# Designing a nanobody against a nuclear pore complex subunit

The target was a nuclear pore complex subunit from Cytophagales.

Target sequence: MEKFFIEPTRVTPLVNFDPEEGILEVKGRSSPENSILFYQKIIDSLDEFAESGGDEFTANFSFEYFNTSSSKCLFDVFKKLSKINDEGKELTINWFYEEDDEDMMEAGEDYADLLDLDFNFREIEEFD

Starting nanobody, numbered sequentially rather than by an antibody scheme: DVQLQASGGGSVQAGGSLRLSCVASQNLESLAAMGWYRQVPGSQRERVALILEDRTALAGSVEGRFTISRDNAKNSIYLQMNNLKPEDSAVYYCRALASGYYWGQGTQVTVSS

A model of the two together, with the target as the first chain:
């Protein structure tokens, strides 16, 4: 498992994956032209972490926006997080959302319910 | 982005049934979770039912009475509502799971006692 960092763009989020620390961070806007291609490395890395990583994992999501194609890829990301949880690792998921962003809050709740995962919902005033 | 059109609302007496339909403008298999929400004017919207692949989630207030399903060949999801109660009266909306999603038009369900 390799640590990797993806710089954010106007249409793709920042991604920080650190398997030694057991951390995934995804931050920003997600409307890539090819969502499957963009998210594939995250999905493969989480799959590998579930099989051979440490006993704890923390995933932080700070989306300003994501489109429907990203939403489908995010479901696959959360399925891999569910696999980490099912294998007895301690999983922490933090879902950050801006004050007044009802749609983002609800999106997090929808993922949590569909996958039977516990999210920590973190309200913030404004993303930087 | 995706366009969604909800229909099938109407007026019914308590204990009755209705079936709502939602047609998507693109292939349902390419979409994330789909769902039904409802809102009474002046209140926060309530999540009613979600479907993704073979998984579903229902609000506790409708469990045992409502069923969500999908038909990929027709690019549609459905909400079967049985044993309707006056408190089920609301505008019902369908949506695909995404941030910033446009809610579009809903369909009115009115249940009289």
């Amino acid at each position: 498992m390799e640590k990797f960092f993806i710089e954010p763009t106007r249409v793709t989020p920042l991604v920080n994956f650190d398997p030694e620390e057991g951390i995934l961070e995804v931050k920003g806007r997600s409307s890539p032209e090819n969502s499957i291609l963009f998210y594939q490395k995250i999905i493969d890395s989480l799959d590998e972490f579930a099989e051979s990583g440490g006993d704890e994992f923390t995933a932080n999501f700070s989306f300003e926006y994501f489109n429907t194609s990203s939403s489908k890829c995010l479901f696959d990301v959360f399925k891999k997080l569910s696999k980490i949880n099912d294998e007895g690792k301690e999983l922490t998921i933090n879902w950050f959302y801006e004050e007044d962003d009802e749609d983002m809050m609800e999106a997090g709740e929808d993922y949590a319910d569909l996958l039977d995962l516990d999210f920590n919902f973190r309200e913030i005033e404004e993303f930087d | 982005d995706v366009q969604l059109q909800a229909s099938g609302g109407g007026s019914v007496q308590a204990g009755g049934s209705l079936r709502l339909s939602c047609v998507a403008s693109q292939n349902l298999e390419s979409l994330a979770a789909m769902g039904w929400y409802r809102q009474v004017p002046g209140s926060q919207r309530e999540r009613v039912a979600l479907i993704l692949e073979d998984r579903t989630a229902l609000a506790g207030s409708v469990e045992g009475r409502f069923t969500i399903s999908r038909d990929n060949a027709k690019n549609s999801i459905y909400l079967q509502m049985n044993n309707l109660k006056p408190e089920d009266s609301a505008v019902y909306y369908c949506r695909a799971l995404a941030s910033g999603y446009y809610w579009g038009q809903g369909t009115q369900v009115t249940v009289s006692s």

All structures and binding outcomes described here were predicted by computation, not measured.

## CDR1 and CDR3 at the target's acidic helix

Trial 1 combined A32D in the binder's CDR1 with R95H in its CDR3, and ranked far worse than the starting design. Ala32 had rested against target Ser71, and Arg95 had formed a salt bridge with target Glu106. The edited binder could not be placed on the target with confidence, leaving no new contacts to interpret. Adding an acid and removing a positive charge may both have been unfavorable near an acidic surface. The starting design remained the baseline, the best design so far and the one on which the next edit was made.

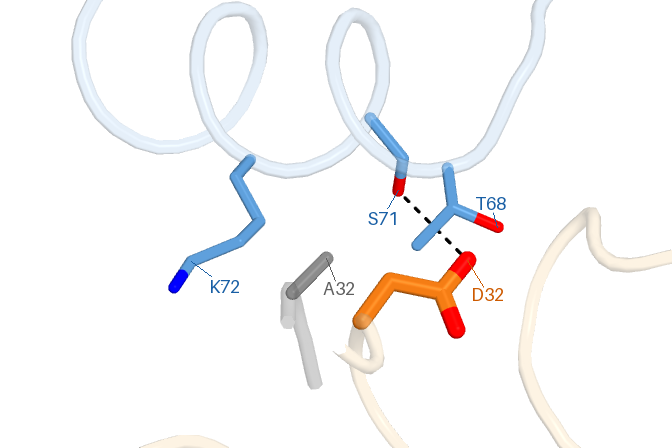
A32D is shown near target Thr68, Ser71 and Lys72, with the old side chain gray, the new one orange and the target's residues blue. Here and below, any dashes link polar atoms that lie close in one sampled model; a bond that most other predictions lack is treated as absent in the text.

Trial 2 made A33I in CDR1 and came out far ahead in the prediction. Ala33 had only grazed target Leu114, whereas isoleucine packed against target Asp110, Tyr111 and Leu114. The larger hydrophobic side chain probably filled space that a methyl group had left open. Elsewhere, binder Asp54 gained a salt bridge with target Lys79 and binder Tyr37 lost a hydrogen bond to target Asp110, among other shifts. A33I was carried forward.

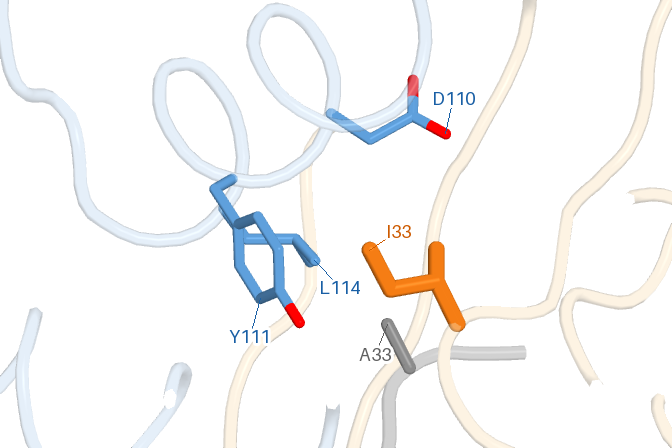
A33I is shown with target Asp110, Tyr111 and Leu114.

In trial 3, the CDR3 edit Y101T ranked far worse than the new baseline and was dropped. Tyr101 had lain across target Asp103, Glu106 and Ala107 while hydrogen-bonding to Asp110. Threonine made only a hydrogen bond to target Asp103. Both residues carry a hydroxyl, but threonine apparently lacked the breadth and reach to cover successive turns of the helix.

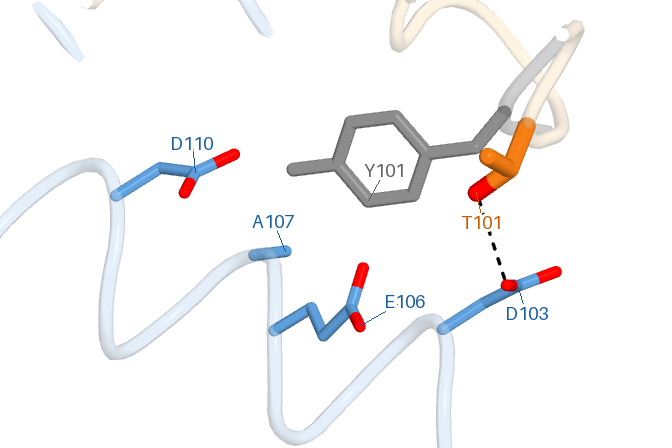
Y101T is shown with target Asp103, Glu106, Ala107 and Asp110.

## CDR2 and the CDR3 contacts near target Phe66

Trial 4 tested D54E in CDR2, which ranked about level with the baseline. Either acid formed a salt bridge with target Lys79, suggesting that this pairing could accommodate an extra methylene group. Asp54 was retained.

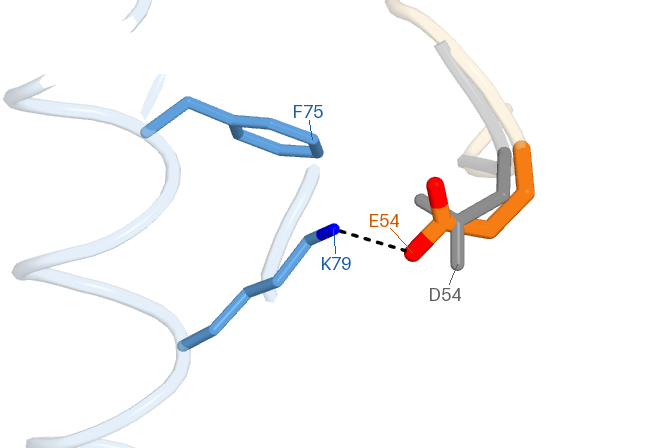
D54E is shown beside target Phe75 and Lys79.

With A57Y, also in CDR2, trial 5 came out behind in the prediction. Ala57 had packed against target Asp113 and Leu114, but tyrosine kept only the Asp113 contact. The ring may have been too bulky to sit where the methyl group had. Gains elsewhere, including a salt bridge from binder Arg47 to target Glu109, did not compensate, and the edit was discarded.

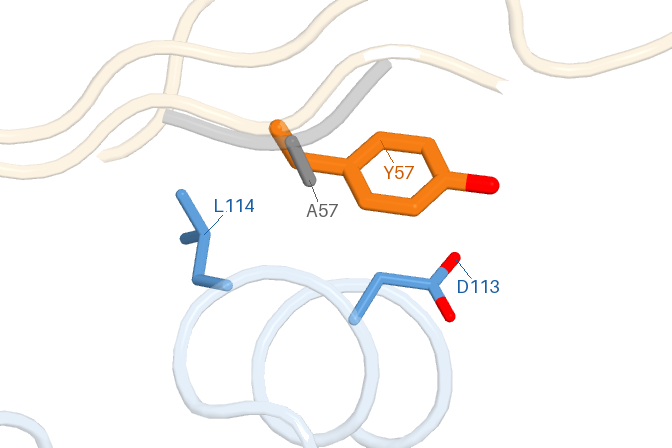
A57Y is shown beside target Asp113 and Leu114.

Trial 6 paired D54W in CDR2 with L97K in CDR3 and ranked far worse. Tryptophan gave up the salt bridge with target Lys79, and neighboring binder Glu53 switched from that lysine to target Lys72. Leu97 had only brushed target Phe66 and Ser71 in the baseline, while Lys97 packed against Phe66 and hydrogen-bonded to its backbone. Leaving target Lys79 without its acidic partners was a plausible cost, although the two edits were not separated. Neither was kept.

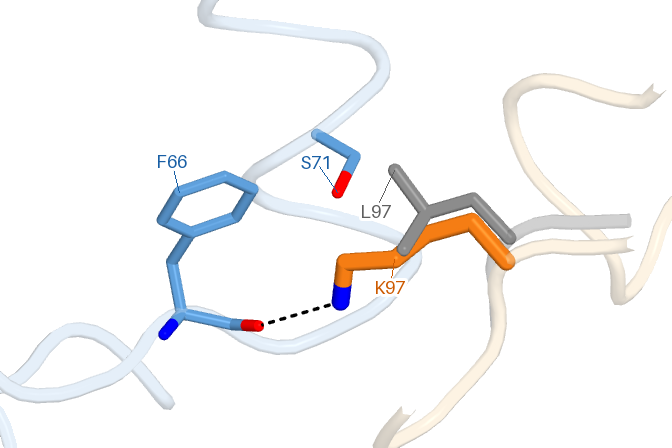
L97K is shown with target Phe66 and Ser71.

Trial 7 introduced A98K in CDR3 and ranked better. The backbone of Ala98 had hydrogen-bonded to target Thr68, which Lys98 scarcely touched, so the lysine's own contacts did not explain the gain. However, the backbone of binder Ser30 now bonded to Thr68, and binder Ser99 gained packing and a hydrogen bond with target Tyr65. The benefit may have come from this resettling of the loops, or from adding positive charge near an acidic target. A98K joined A33I in the baseline.

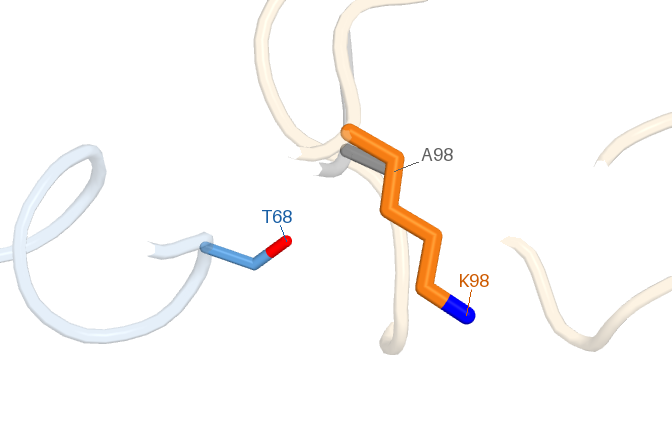
A98K is shown next to target Thr68.

In trial 8, L50F in CDR2 and K98R in CDR3 together came out far behind in the prediction. Leu50 had contacted target Asp110 and Leu114, whereas phenylalanine packed only against Asp110. Binder Arg47 also shifted its packing from target Asp113 to Glu109. Arg98, like the lysine before it, hardly met target Thr68. Crowding by the new ring therefore seemed the likelier cause, though it was not tested alone. Both edits were dropped.

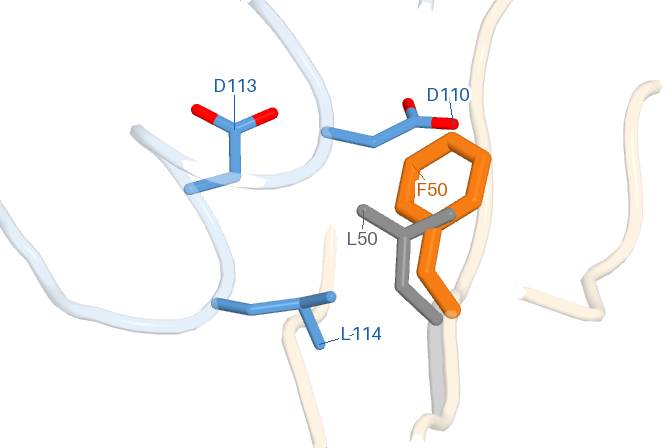
L50F is shown with target Asp110, Asp113 and Leu114.

## The loops along target Thr68 to Lys79

Trial 9 combined L31H in CDR1 with R95Y in CDR3, and the pair ranked far worse. Arg95 had formed salt bridges with target Glu106 and Asp110, while neutral tyrosine offered just a hydrogen bond to Asp110. His31 packed against target Lys72 in place of the backbone hydrogen bond made by Leu31. The backbones of binder Glu29 and Ser30 also lost their bonds to target Lys72 and Thr68, respectively. Either the lost charge pairing or the disturbed CDR1 could have been responsible, and the baseline stood.

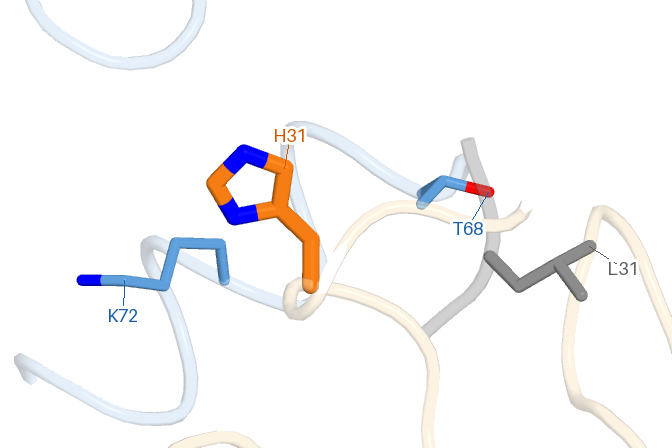
L31H is shown near target Thr68 and Lys72, with the old binder laid onto the new pose.

Trial 10 brought together R55T in CDR2 and G100R in CDR3, and came out ahead in the prediction. Arg55 had packed against target Phe75, and the more compact threonine touched both Phe75 and Leu114. Position 100 made only glancing contact with target Asp103, before and after. Binder Arg47 gained a salt bridge with target Glu109, while losses included the bridge from binder Asp54 to target Lys79. A closer fit to the hydrophobic patch may have helped, as may a positive charge nearer the acidic helix, but neither edit could be credited alone. Both entered the baseline.

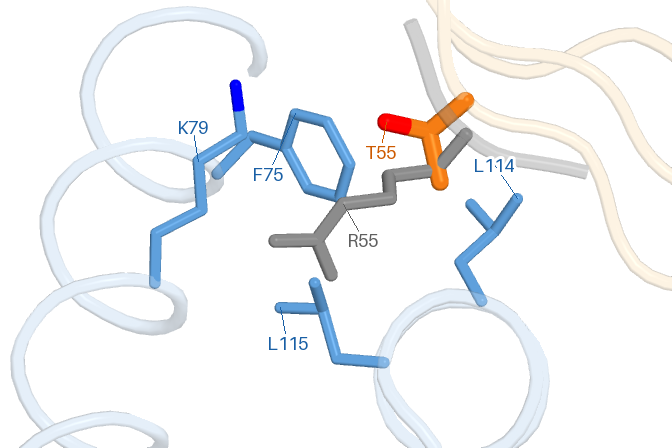
R55T is shown with target Phe75, Lys79, Leu114 and Leu115.

The CDR1 edit S30D, in trial 11, left the ranking essentially unchanged. Both residues hydrogen-bonded to target Thr68 through their backbone, which probably explained why the side chain mattered little. Ser30 stayed.

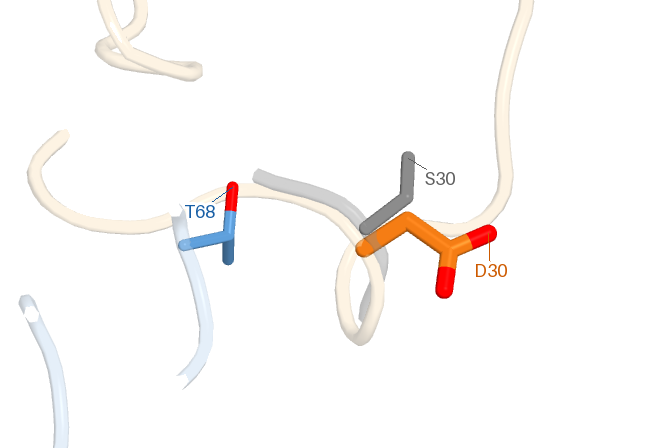
S30D is shown next to target Thr68.

## Packing around target Asp110, Tyr111 and Leu114

Trial 12 made the adjacent CDR1 edits A32I and I33V and ranked worse. Ala32 had only skimmed target Thr68 and Ser71, whereas Ile32 packed against both and against Phe66. Valine at position 33 kept target Asp110 but lost Tyr111 and Leu114, and binder Glu53 lost its salt bridge with target Lys79. The added packing apparently could not make up for these losses, although bulk at position 32 may itself have been harmful. The pair was discarded.

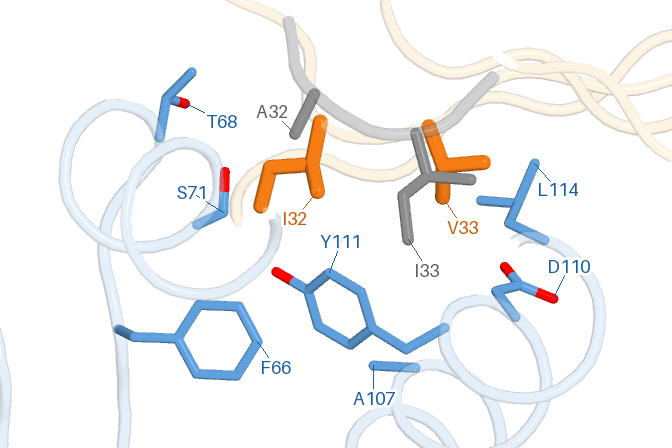
A32I and I33V are shown with target residues including Phe66, Thr68, Ser71, Asp110, Tyr111 and Leu114.

In trial 13, E29D in CDR1 and A57S in CDR2 came out about even with the baseline. Asp29 preserved the backbone hydrogen bond to target Lys72. Ser57 kept alanine's contact with target Leu114 and added a hydrogen bond to the backbone of target Asp113. Serine seemed small enough to fit where tyrosine had not, but the extra bond brought no evident advantage, and neither edit was adopted.

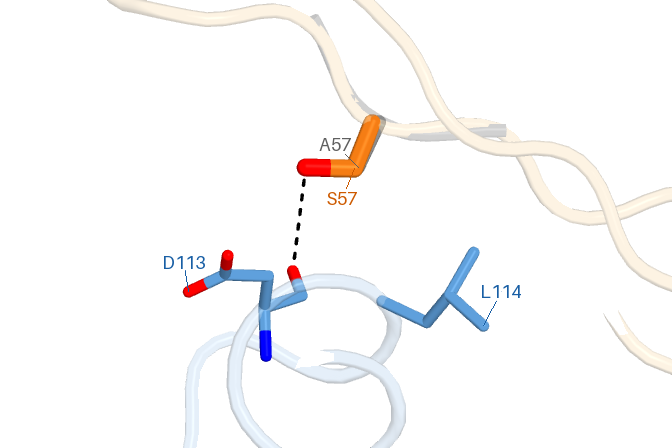
A57S is shown beside target Asp113 and Leu114.

Trial 14 tested I33R in CDR1, which came out far behind in the prediction. Arginine formed a salt bridge with target Asp110 and packed against it and Ala107, but gave up isoleucine's contacts with target Tyr111 and Leu114. As with alanine and valine, failure to pack against that hydrophobic pair accompanied a worse ranking. Even a complementary charge appeared to be a poor substitute, and Ile33 was retained.

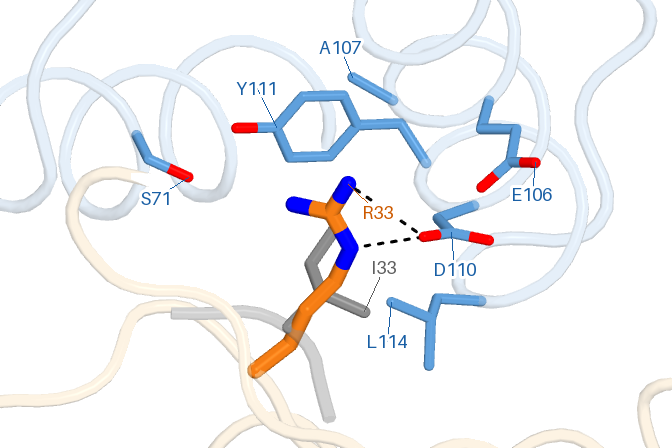
I33R is shown with target Ser71, Glu106, Ala107, Asp110, Tyr111 and Leu114.

Trial 15, with A32N in CDR1 and A57Q in CDR2, ranked worse. Unlike alanine, Asn32 hydrogen-bonded to target Ser71 and Tyr111, and Gln57 added target Asp113 to the existing Leu114 contact. Binder Ser99 lost its hydrogen bond to target Tyr65, but the contacts did not clearly explain the result. Stripping water from two polar amides may have cost more than their new interactions returned. Both alanines stayed.

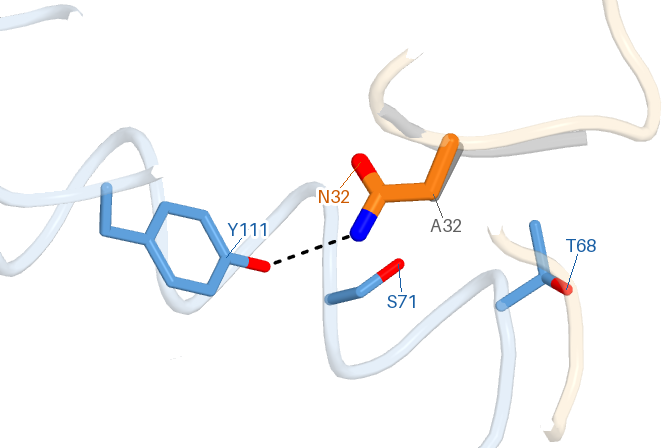
A32N is shown with target Thr68, Ser71 and Tyr111.

In trial 16, the CDR2 edit L50T ranked about the same as the baseline. Threonine made only faint contact with target Asp110 and Leu114, where leucine had packed against both. That packing therefore seemed dispensable, which suggested that any harm from phenylalanine in trial 8 arose from its bulk more than from the lost Leu114 contact. Leu50 was kept.

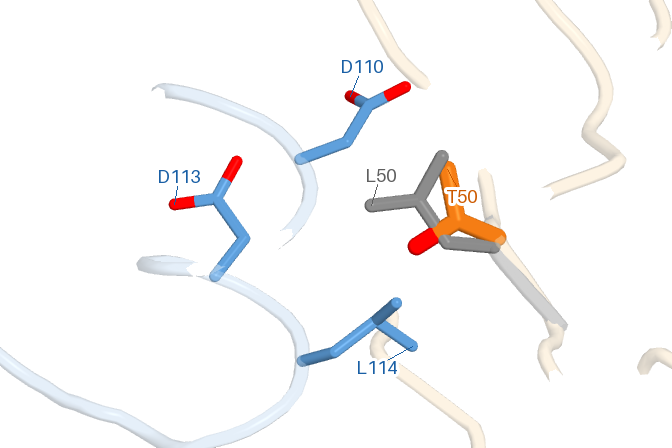
L50T is shown with target Asp110, Asp113 and Leu114.

Trial 17 made Y101H in CDR3 and came out behind in the prediction. Histidine preserved the packing against target Asp103, Glu106 and Ala107 and added a hydrogen bond to Asp103, but lost the one to Asp110. Set beside the larger setback with threonine, this suggested that both the ring and its far-reaching hydroxyl contributed. Tyr101 remained.

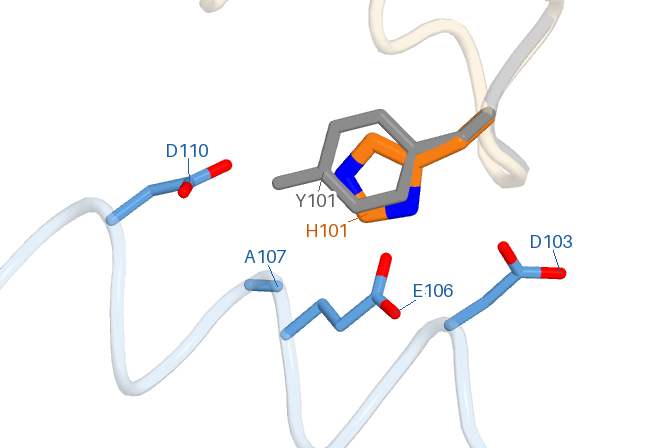
Y101H is shown with target Asp103, Glu106, Ala107 and Asp110.

Trial 18 paired L31N in CDR1 with L52M in CDR2 and ranked worse. Methionine reproduced leucine's packing against target Phe75 and Leu114. Asn31 settled against target Lys72, which Leu31 had only grazed, while binder Glu29 and Ser30 lost their backbone hydrogen bonds to the target. The same bonds had disappeared in trial 9, hinting that Leu31 helped to shape CDR1, though neither trial isolated it. Both edits were dropped.

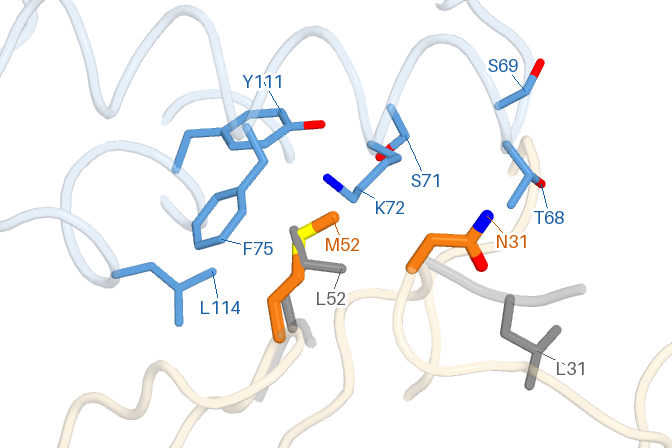
L31N and L52M are shown with target residues including Thr68, Lys72, Phe75 and Leu114.

## The interface as a whole

The best design was the baseline established in trial 10. It carried A33I, R55T, A98K and G100R, ranked far better than the starting nanobody, and had a confidently predicted interface.

Final sequence: DVQLQASGGGSVQAGGSLRLSCVASQNLESLAIMGWYRQVPGSQRERVALILEDTTALAGSVEGRFTISRDNAKNSIYLQMNNLKPEDSAVYYCRALKSRYYWGQGTQVTVSS

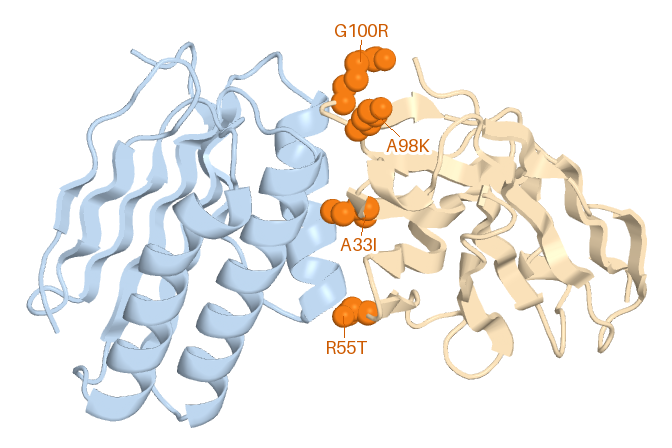
The whole final complex is shown with the target pale blue, the binder pale orange and the side chains that differ from the start as orange spheres.

The predictions favored a binder that covered the target's hydrophobic patch and matched the charges around it. The clearest preferences were isoleucine at binder position 33, against target Tyr111 and Leu114, and tyrosine at position 101, lying along the acidic helix and bonding to target Asp110. Binder Leu52 and Thr55 supplied nonpolar surface against target Phe75 and Leu114. Binder Arg47 and Arg95 between them paired with target Glu106, Glu109, Asp110 and Asp113, while binder Glu53 paired with target Lys79. Lysine was favored over alanine at binder position 98 despite making little direct contact.

The predictions tolerated modest edits at binder positions 29, 30 and 54, threonine at 50 and serine at 57. They disfavored alanine or arginine at 33, smaller replacements for Tyr101 and a bulky ring at 57. Less certainly, because the evidence came from paired edits, they argued against enlarging Ala32, replacing Leu31, placing an aromatic ring at 50, or removing the charge at 54 or 95.